# A nanobody against a helical face of a Sulfolobus protein

The site on this conserved archaeal protein from Sulfolobus acidocaldarius mixed leucine, isoleucine, methionine and tyrosine with charged side chains. A binder had to cover the greasy surface while accommodating the polar groups around it.

Target sequence: MSEMPKHRSKIEIMYTILKVLRESETEVKKTHLMYLVGLNYDVFSKYISRIEKLGLVRVNKEGYSLTDSGKRELEMIENYLTIERKLKG

Starting nanobody: QVQLVESGGGLVQAGGSLRLSCAASGYTDSIGIMGWYRQAPGKERELVAGILVLLGSTYYADSVKGRFTISRDNAKNTVYLQMNSLKPEDTAVYYCAARTFRGGLQVYWGQGTQVTVSS

Co-folded model of the target and the binder:
């Protein structure tokens, strides 16, 4: 079978969450963010908890948004993914 | 400003191993990726390996996969390149590089350490 991988790596999931928040420009409610990134509650809860603990997002009654650290880390992840894809060919 | 100092280079027989170190100093909080490049005489500098500092993800050039391992110690400001099963083709000056997000994305380079693999 020559199909591409069917599930995302940890770094790709982290990237998707942060990218959605940057693109939304406003806070995103938890259930809407889960829908946009395509994760079930248990998987999403593990990733968002780690992202929150690292200080990359903040949450209030309006939902999730990126911190300044989150914006910078997203740029660094984009650099990483560009380099990684270049090496894979 | 970030300063990078490489060490651990030398002369080794084919099949042997070396461990390179890169110590960073200065504005190290802005470092987001650390990595290793190499340049053989008459060739372009090429990417060898890198590590995403906060999340720990790594990448490797195909030519070194399975033989080289990049790692970071608990100090967070030093990265290592463990080079096993060395080949004469690995002979090069090895440079540490740091990518930062201070003042935009900037790349800082060390002075390099020579690795020579004899057959």
């Amino acid at each position: 079978m020559s199909e591409m991988p069917k599930h995302r790596s940890k770094i790709e999931i982290m990237y998707t969450i942060l990218k959605v928040l940057r693109e939304s420009e406003t806070e995103v409610k938890k259930t809407h963010l889960m829908y946009l990134v395509g994760l079930n509650y248990d998987v999403f809860s593990k990733y968002i908890s780690r992202i929150e603990k690292l200080g990359l997002v903040r949450v209030n009654k309006e939902g999730y948004s990126l911190t300044d650290s989150g914006k910078r880390e997203l740029e660094m992840i984009e650099n990483y993914l560009t380099i990684e894809r270049k090496l894979k060919g | 400003q970030v300063q990078l100092v490489e060490s651990g280079g030398g002369l080794v027989q084919a099949g042997g191993s070396l461990r390179l170190s890169c110590a960073a100093s200065g504005y190290t909080d802005s470092i987001g990726i650390m990595g290793w490049y190499r340049q053989a005489p008459g060739k372009e500098r090429e990417l060898v390996a890198g590590i995403l500092v906060l999340l720990g993800s790594t990448y490797y050039a195909d030519s070194v996969k399975g033989r080289f391992t990049i790692s970071r110690d608990n100090a967070k400001n030093t990265v290592y390149l463990q080079m096993n099963s060395l080949k004469p083709e690995d002979t090069a000056v090895y440079y540490c590089a740091a990518r930062t997000f201070r003042g935009g994305l900037q790349v800082y380079w060390g002075q390099g350490t020579q690795v020579t693999v004899s057959s």

All structures and changes in binding here came from computational prediction, and none was observed experimentally. Numbering ran sequentially along each chain, not by an antibody scheme. Every swap was in the nanobody, and each variant was compared with the reference, the best design up to that point.

## CDR2 and CDR3 against the helices

The first swap was L to F at position 52, where the CDR2 leucine touched target I11, M76 and Y80. The model predicted no real change in binding. The ring added target I77, but nanobody I33 and S57 lost contacts, perhaps offsetting the gain. The starting design remained the reference.

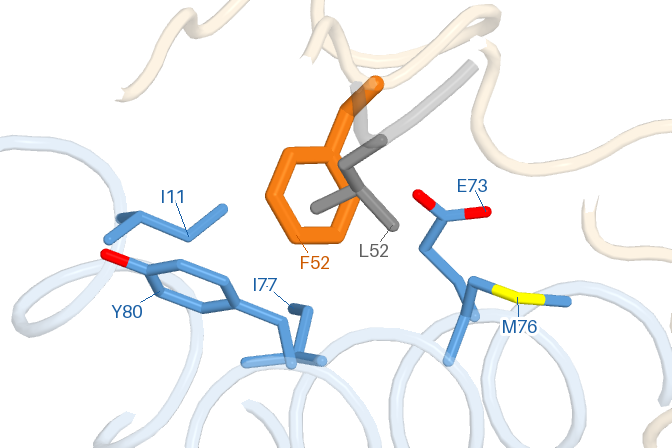
L to F at position 52 beside target I11, M76, I77 and Y80, with the old side chain gray, the new one orange and the target blue. The close-ups each come from a single predicted structure, whose polar contacts are dashed; the text counts only contacts that most of the models share.

The same swap was then paired with F to Y at position 101, where the CDR3 phenylalanine lay against target R72 and M76. This variant came out far ahead in the prediction, and both swaps were kept. Y101 retained those contacts and hydrogen-bonded to target E73, while nanobody R99 reached target M76 and N79. Since F52 alone had changed little, the gain probably came from the new hydroxyl, at least alongside F52.

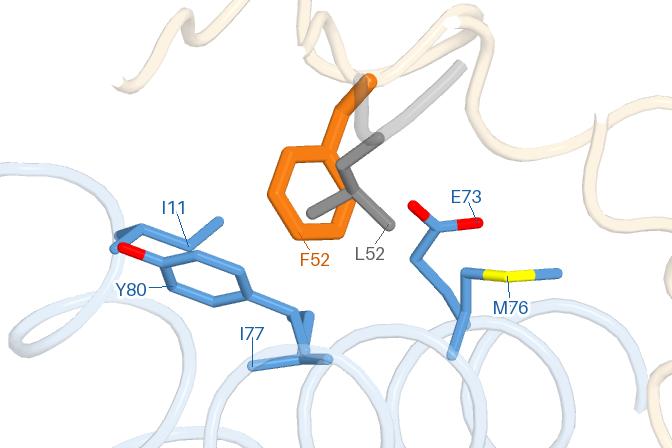
L to F at position 52, among target I11, E73, M76, I77 and Y80.

## Along the CDR2 face

Next came L to F at position 54 and Y to W at position 59. The leucine had touched the target's own L54, L56 and E73, and the tyrosine target Y80. The pair was predicted to be severely damaging. The model found no reliable placement for the nanobody, so crowding by either larger side chain was only a guess.

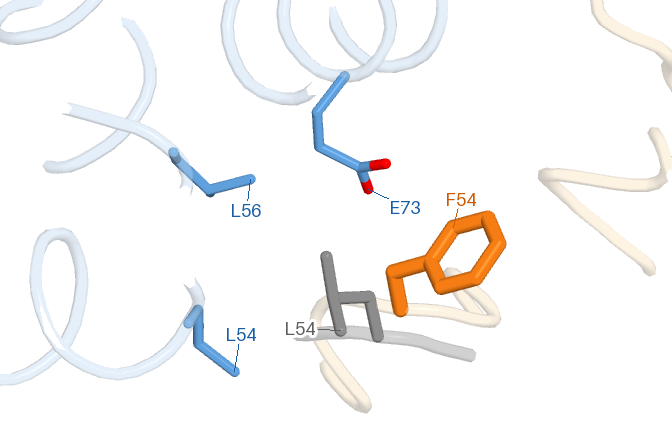
L to F at position 54, near target L54, L56 and E73.

S to F at position 57 replaced a serine that only grazed target K10 and I11. It was predicted to strengthen binding and joined the reference. The ring settled against target K10, I11 and M14, probably covering nonpolar surface that serine was too small to reach.

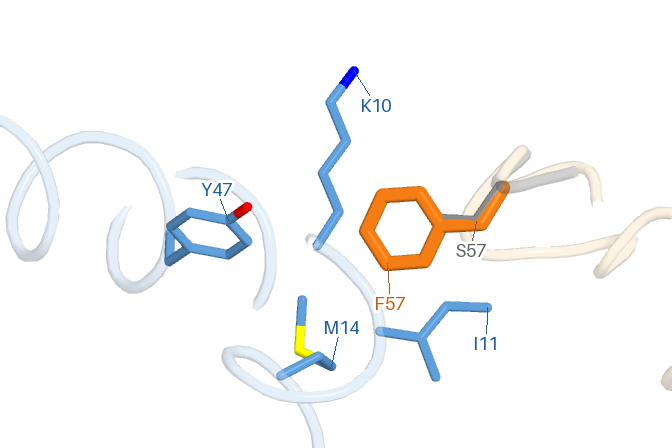
S to F at position 57, with target K10, I11, M14 and Y47.

Another variant combined L to I at position 54 with Y to F at position 101. Nanobody L54 had touched target L54 and L56, its backbone bonded to target R50, while Y101 had bonded to target E73. This design was less likely to bind, by the model. I54 touched target L56 and E73 but lost target L54 and R50, and F101 lost E73. Either change could have been responsible.

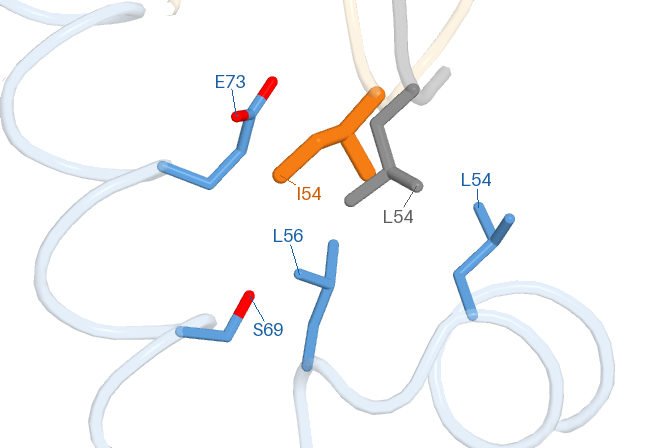
L to I at position 54, near target L54, L56, S69 and E73.

Y to F at position 59 removed the hydroxyl from a ring resting on target Y80. The swap was predicted to be tolerated, and the reference stood. F59 kept Y80 and added target I11, suggesting that the hydroxyl contributed little.

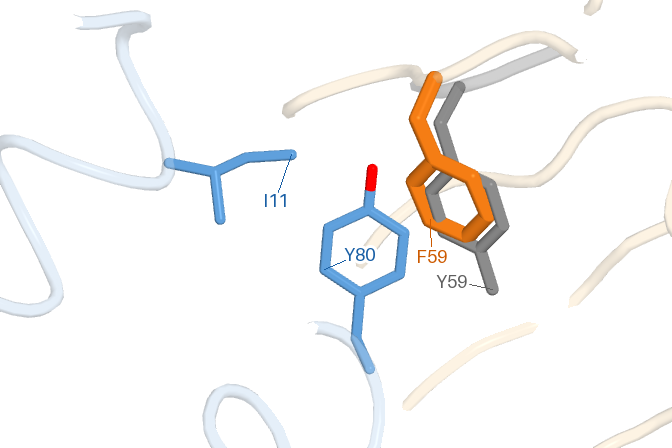
Y to F at position 59, beside target I11 and Y80.

F to L at position 57 shrank the side chain covering target K10, I11 and M14. The variant came out level in the prediction and was not kept. Leucine held K10 and I11 without M14, so nonpolar bulk seemed to matter more than aromaticity.

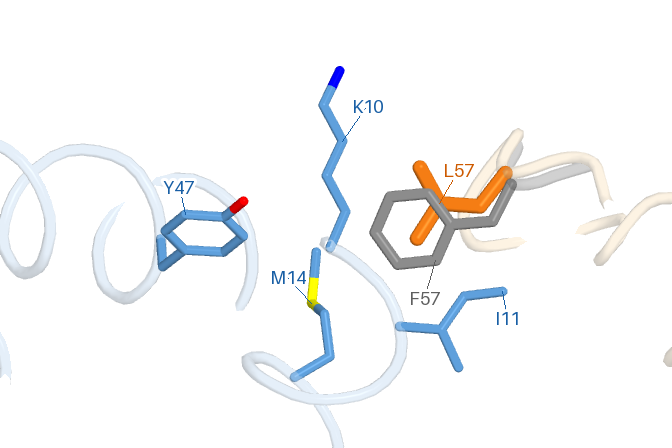
F to L at position 57, with target K10, I11, M14 and Y47.

Y to W at position 59, the neighbor of target Y80, was then made alone. Predicted binding hardly moved, leaving the reference in place. W59 stayed on Y80, while nanobody F57 traded target K10 and M14 for Y80. This tolerance cast suspicion on F54 in the earlier pair, although that design had lacked F57.

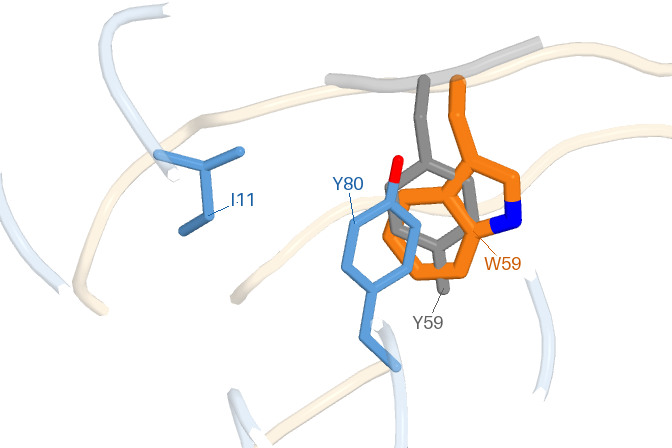
Y to W at position 59, beside target I11 and Y80.

F to L at position 52 came with F to R at position 57. The first ring had contacted target I11, M76, I77 and Y80, the second K10, I11 and M14. The variant fell far behind in the prediction, with no dependable binding arrangement. A positive charge on nonpolar surface near target K10 was a plausible cause, but arginine was not tested alone.

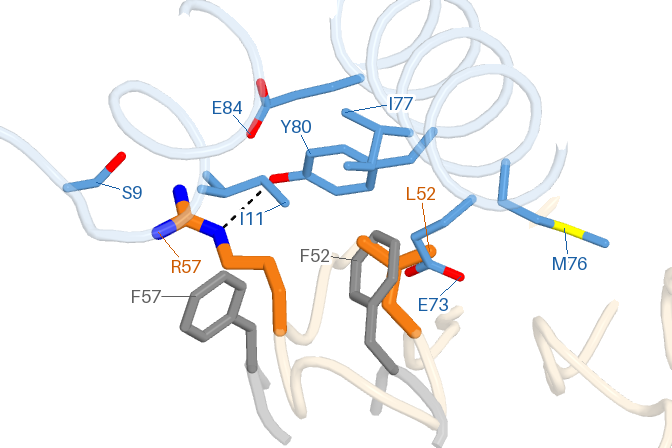
F to L at position 52 and F to R at position 57, with target I11, M76, I77 and Y80.

F to Y at position 52, in that same nonpolar patch, was combined with L to I at position 55. L55 had touched target M14, E73 and I77, with a backbone hydrogen bond to target R50. Together they were predicted to weaken binding sharply. No trustworthy complex emerged to show whether a buried hydroxyl or isoleucine's branching near the backbone was at fault.

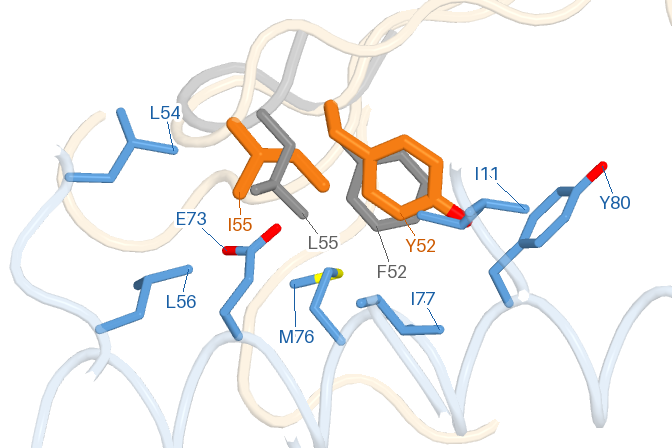
F to Y at position 52 and L to I at position 55, among target I11, L56, E73, I77 and Y80.

## CDR3 and the helix carrying target E73

T to K at position 100 accompanied Y to M at position 101. The threonine had only brushed target M76, whereas the tyrosine engaged R72, E73 and M76. The model predicted weaker binding. K100 stayed peripheral, M101 lost E73, and nanobody R99 and L105 lost target N79 and M76 respectively. The missing polar ring seemed the likelier cause, though it was not isolated.

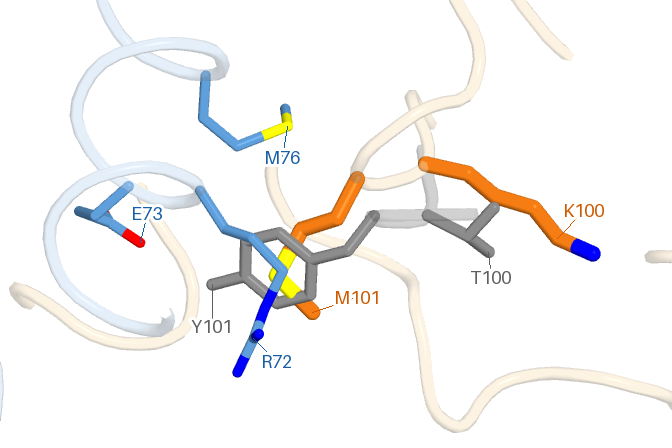
T to K at position 100 and Y to M at position 101, near target R72, E73 and M76.

R to K at position 99 altered a residue that lay against target M76 and N79 and hydrogen-bonded to the latter. It was predicted to be neutral and was not carried forward. Lysine preserved these interactions, presumably because it too offered a long chain ending in a donor.

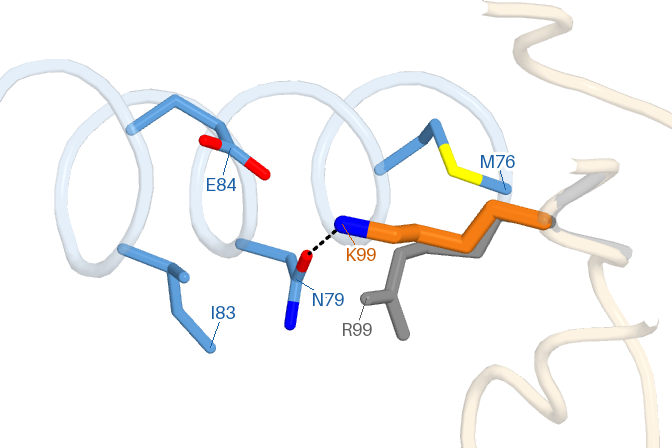
R to K at position 99, with target M76, N79, I83 and E84.

F to N at position 57 and Y to F at position 101 changed the ring on target K10, I11 and M14 and the ring bonded to target E73. The design was much less likely to bind, by the model. N57 kept only I11, F101 lost E73, and nanobody R99 left target M76 and N79. The swaps undermined both earlier gains, and their costs may have compounded.

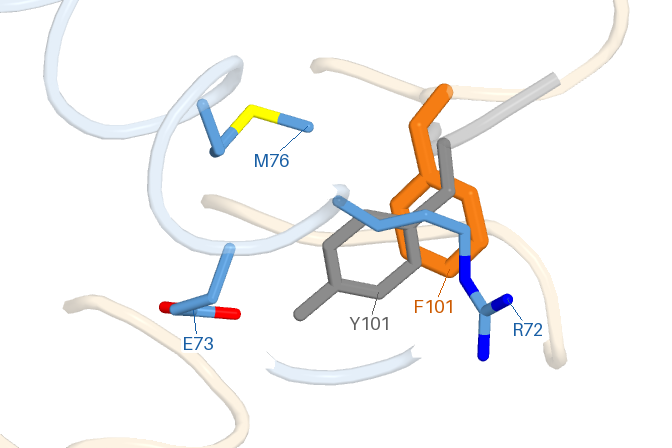
Y to F at position 101, beside target R72, E73 and M76.

## The CDR2 tip and its CDR3 neighbors

L to S at position 55 shortened the side chain lying on target M14, E73 and I77. This was predicted to be damaging. Serine hydrogen-bonded to E73, and the backbones of nanobody D29 and I31 bonded to target R72. However, position 55 lost M14, I77 and its bond to R50, and nanobody L54 lost target L54 and L56. The new polar contacts apparently could not repay the lost packing.

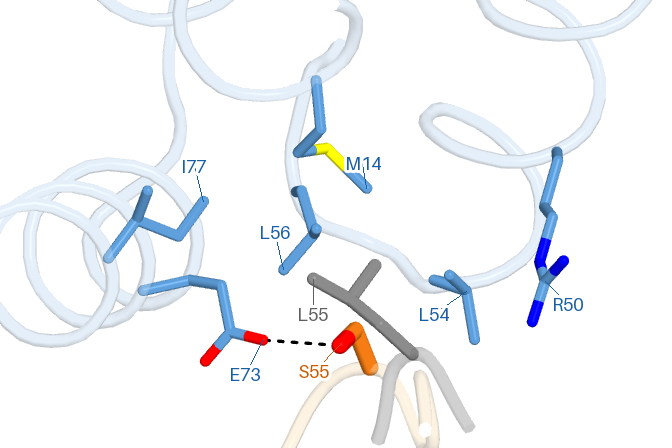
L to S at position 55, among target M14, R50, E73 and I77.

F to L at position 52 was paired with Y to H at position 101. The old residues had touched target I11, M76, I77 and Y80, and target R72, E73 and M76, respectively. The prediction was essentially unchanged, and the reference stayed. L52 kept M76 and Y80, H101 kept R72 and M76, and nanobody I33 and F57 gained target Y80. The E73 bond was absent, so it was not indispensable. Histidine's polar ring may have suited the charged surroundings, but the contacts did not settle this.

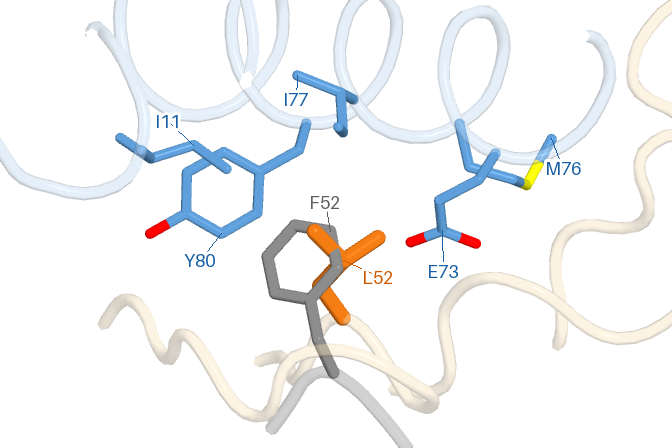
F to L at position 52, with target I11, M76, I77 and Y80.

L to Y at position 54 came with T to S at position 100. The leucine had engaged target R50, L54 and L56, while the threonine skimmed M76. The pair came out behind in the prediction. S100 remained marginal, and Y54 only grazed target L54 and E73, suggesting that the ring fitted poorly where leucine had nestled.

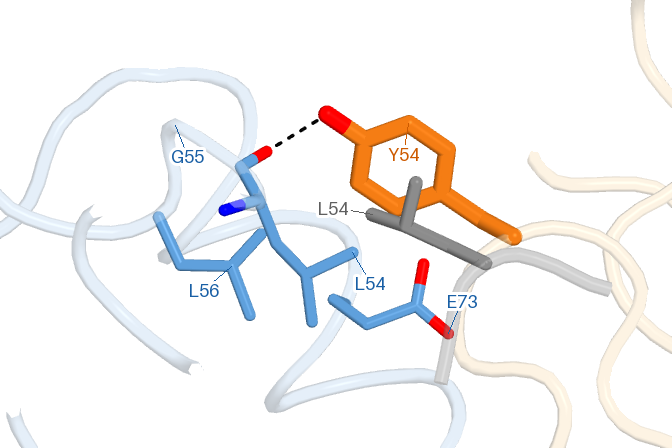
L to Y at position 54, near target L54, G55, L56 and E73.

## What the target wanted

The best design carried L to F at position 52, S to F at position 57 and F to Y at position 101. It came out far ahead of the start in the prediction, with a confidently modelled interface.

Final nanobody: QVQLVESGGGLVQAGGSLRLSCAASGYTDSIGIMGWYRQAPGKERELVAGIFVLLGFTYYADSVKGRFTISRDNAKNTVYLQMNSLKPEDTAVYYCAARTYRGGLQVYWGQGTQVTVSS

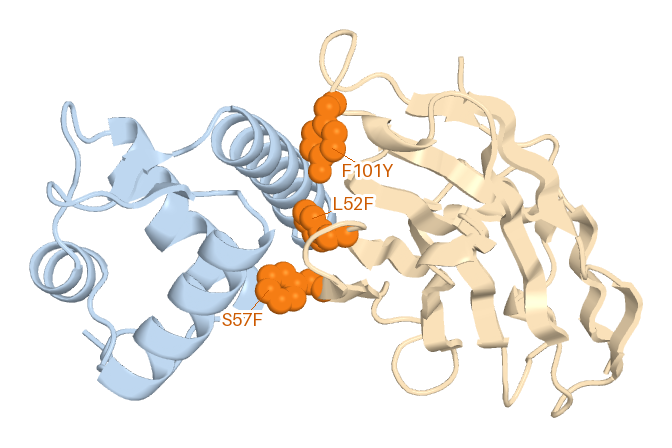
The final complex, with the target pale blue, the nanobody pale orange and the changed side chains as orange spheres.

The predictions favored a nonpolar CDR2: F or L at position 52 against target M76 and Y80, F or L at 57 over target I11, and leucines at 54 and 55 with backbones bonded to target R50. Position 59 accepted Y, F or W against target Y80. In CDR3, they favored tyrosine at 101 beside target R72 and E73, with histidine tolerated alongside L52, and R or K at 99 for target N79.

They disfavored serine at 55 and, less clearly than leucine or phenylalanine was preferred there, any polar residue at 57. Evidence from paired swaps alone argued against replacing nanobody L54, placing tyrosine at 52 or isoleucine at 55, and leaving a wholly nonpolar side chain at 101.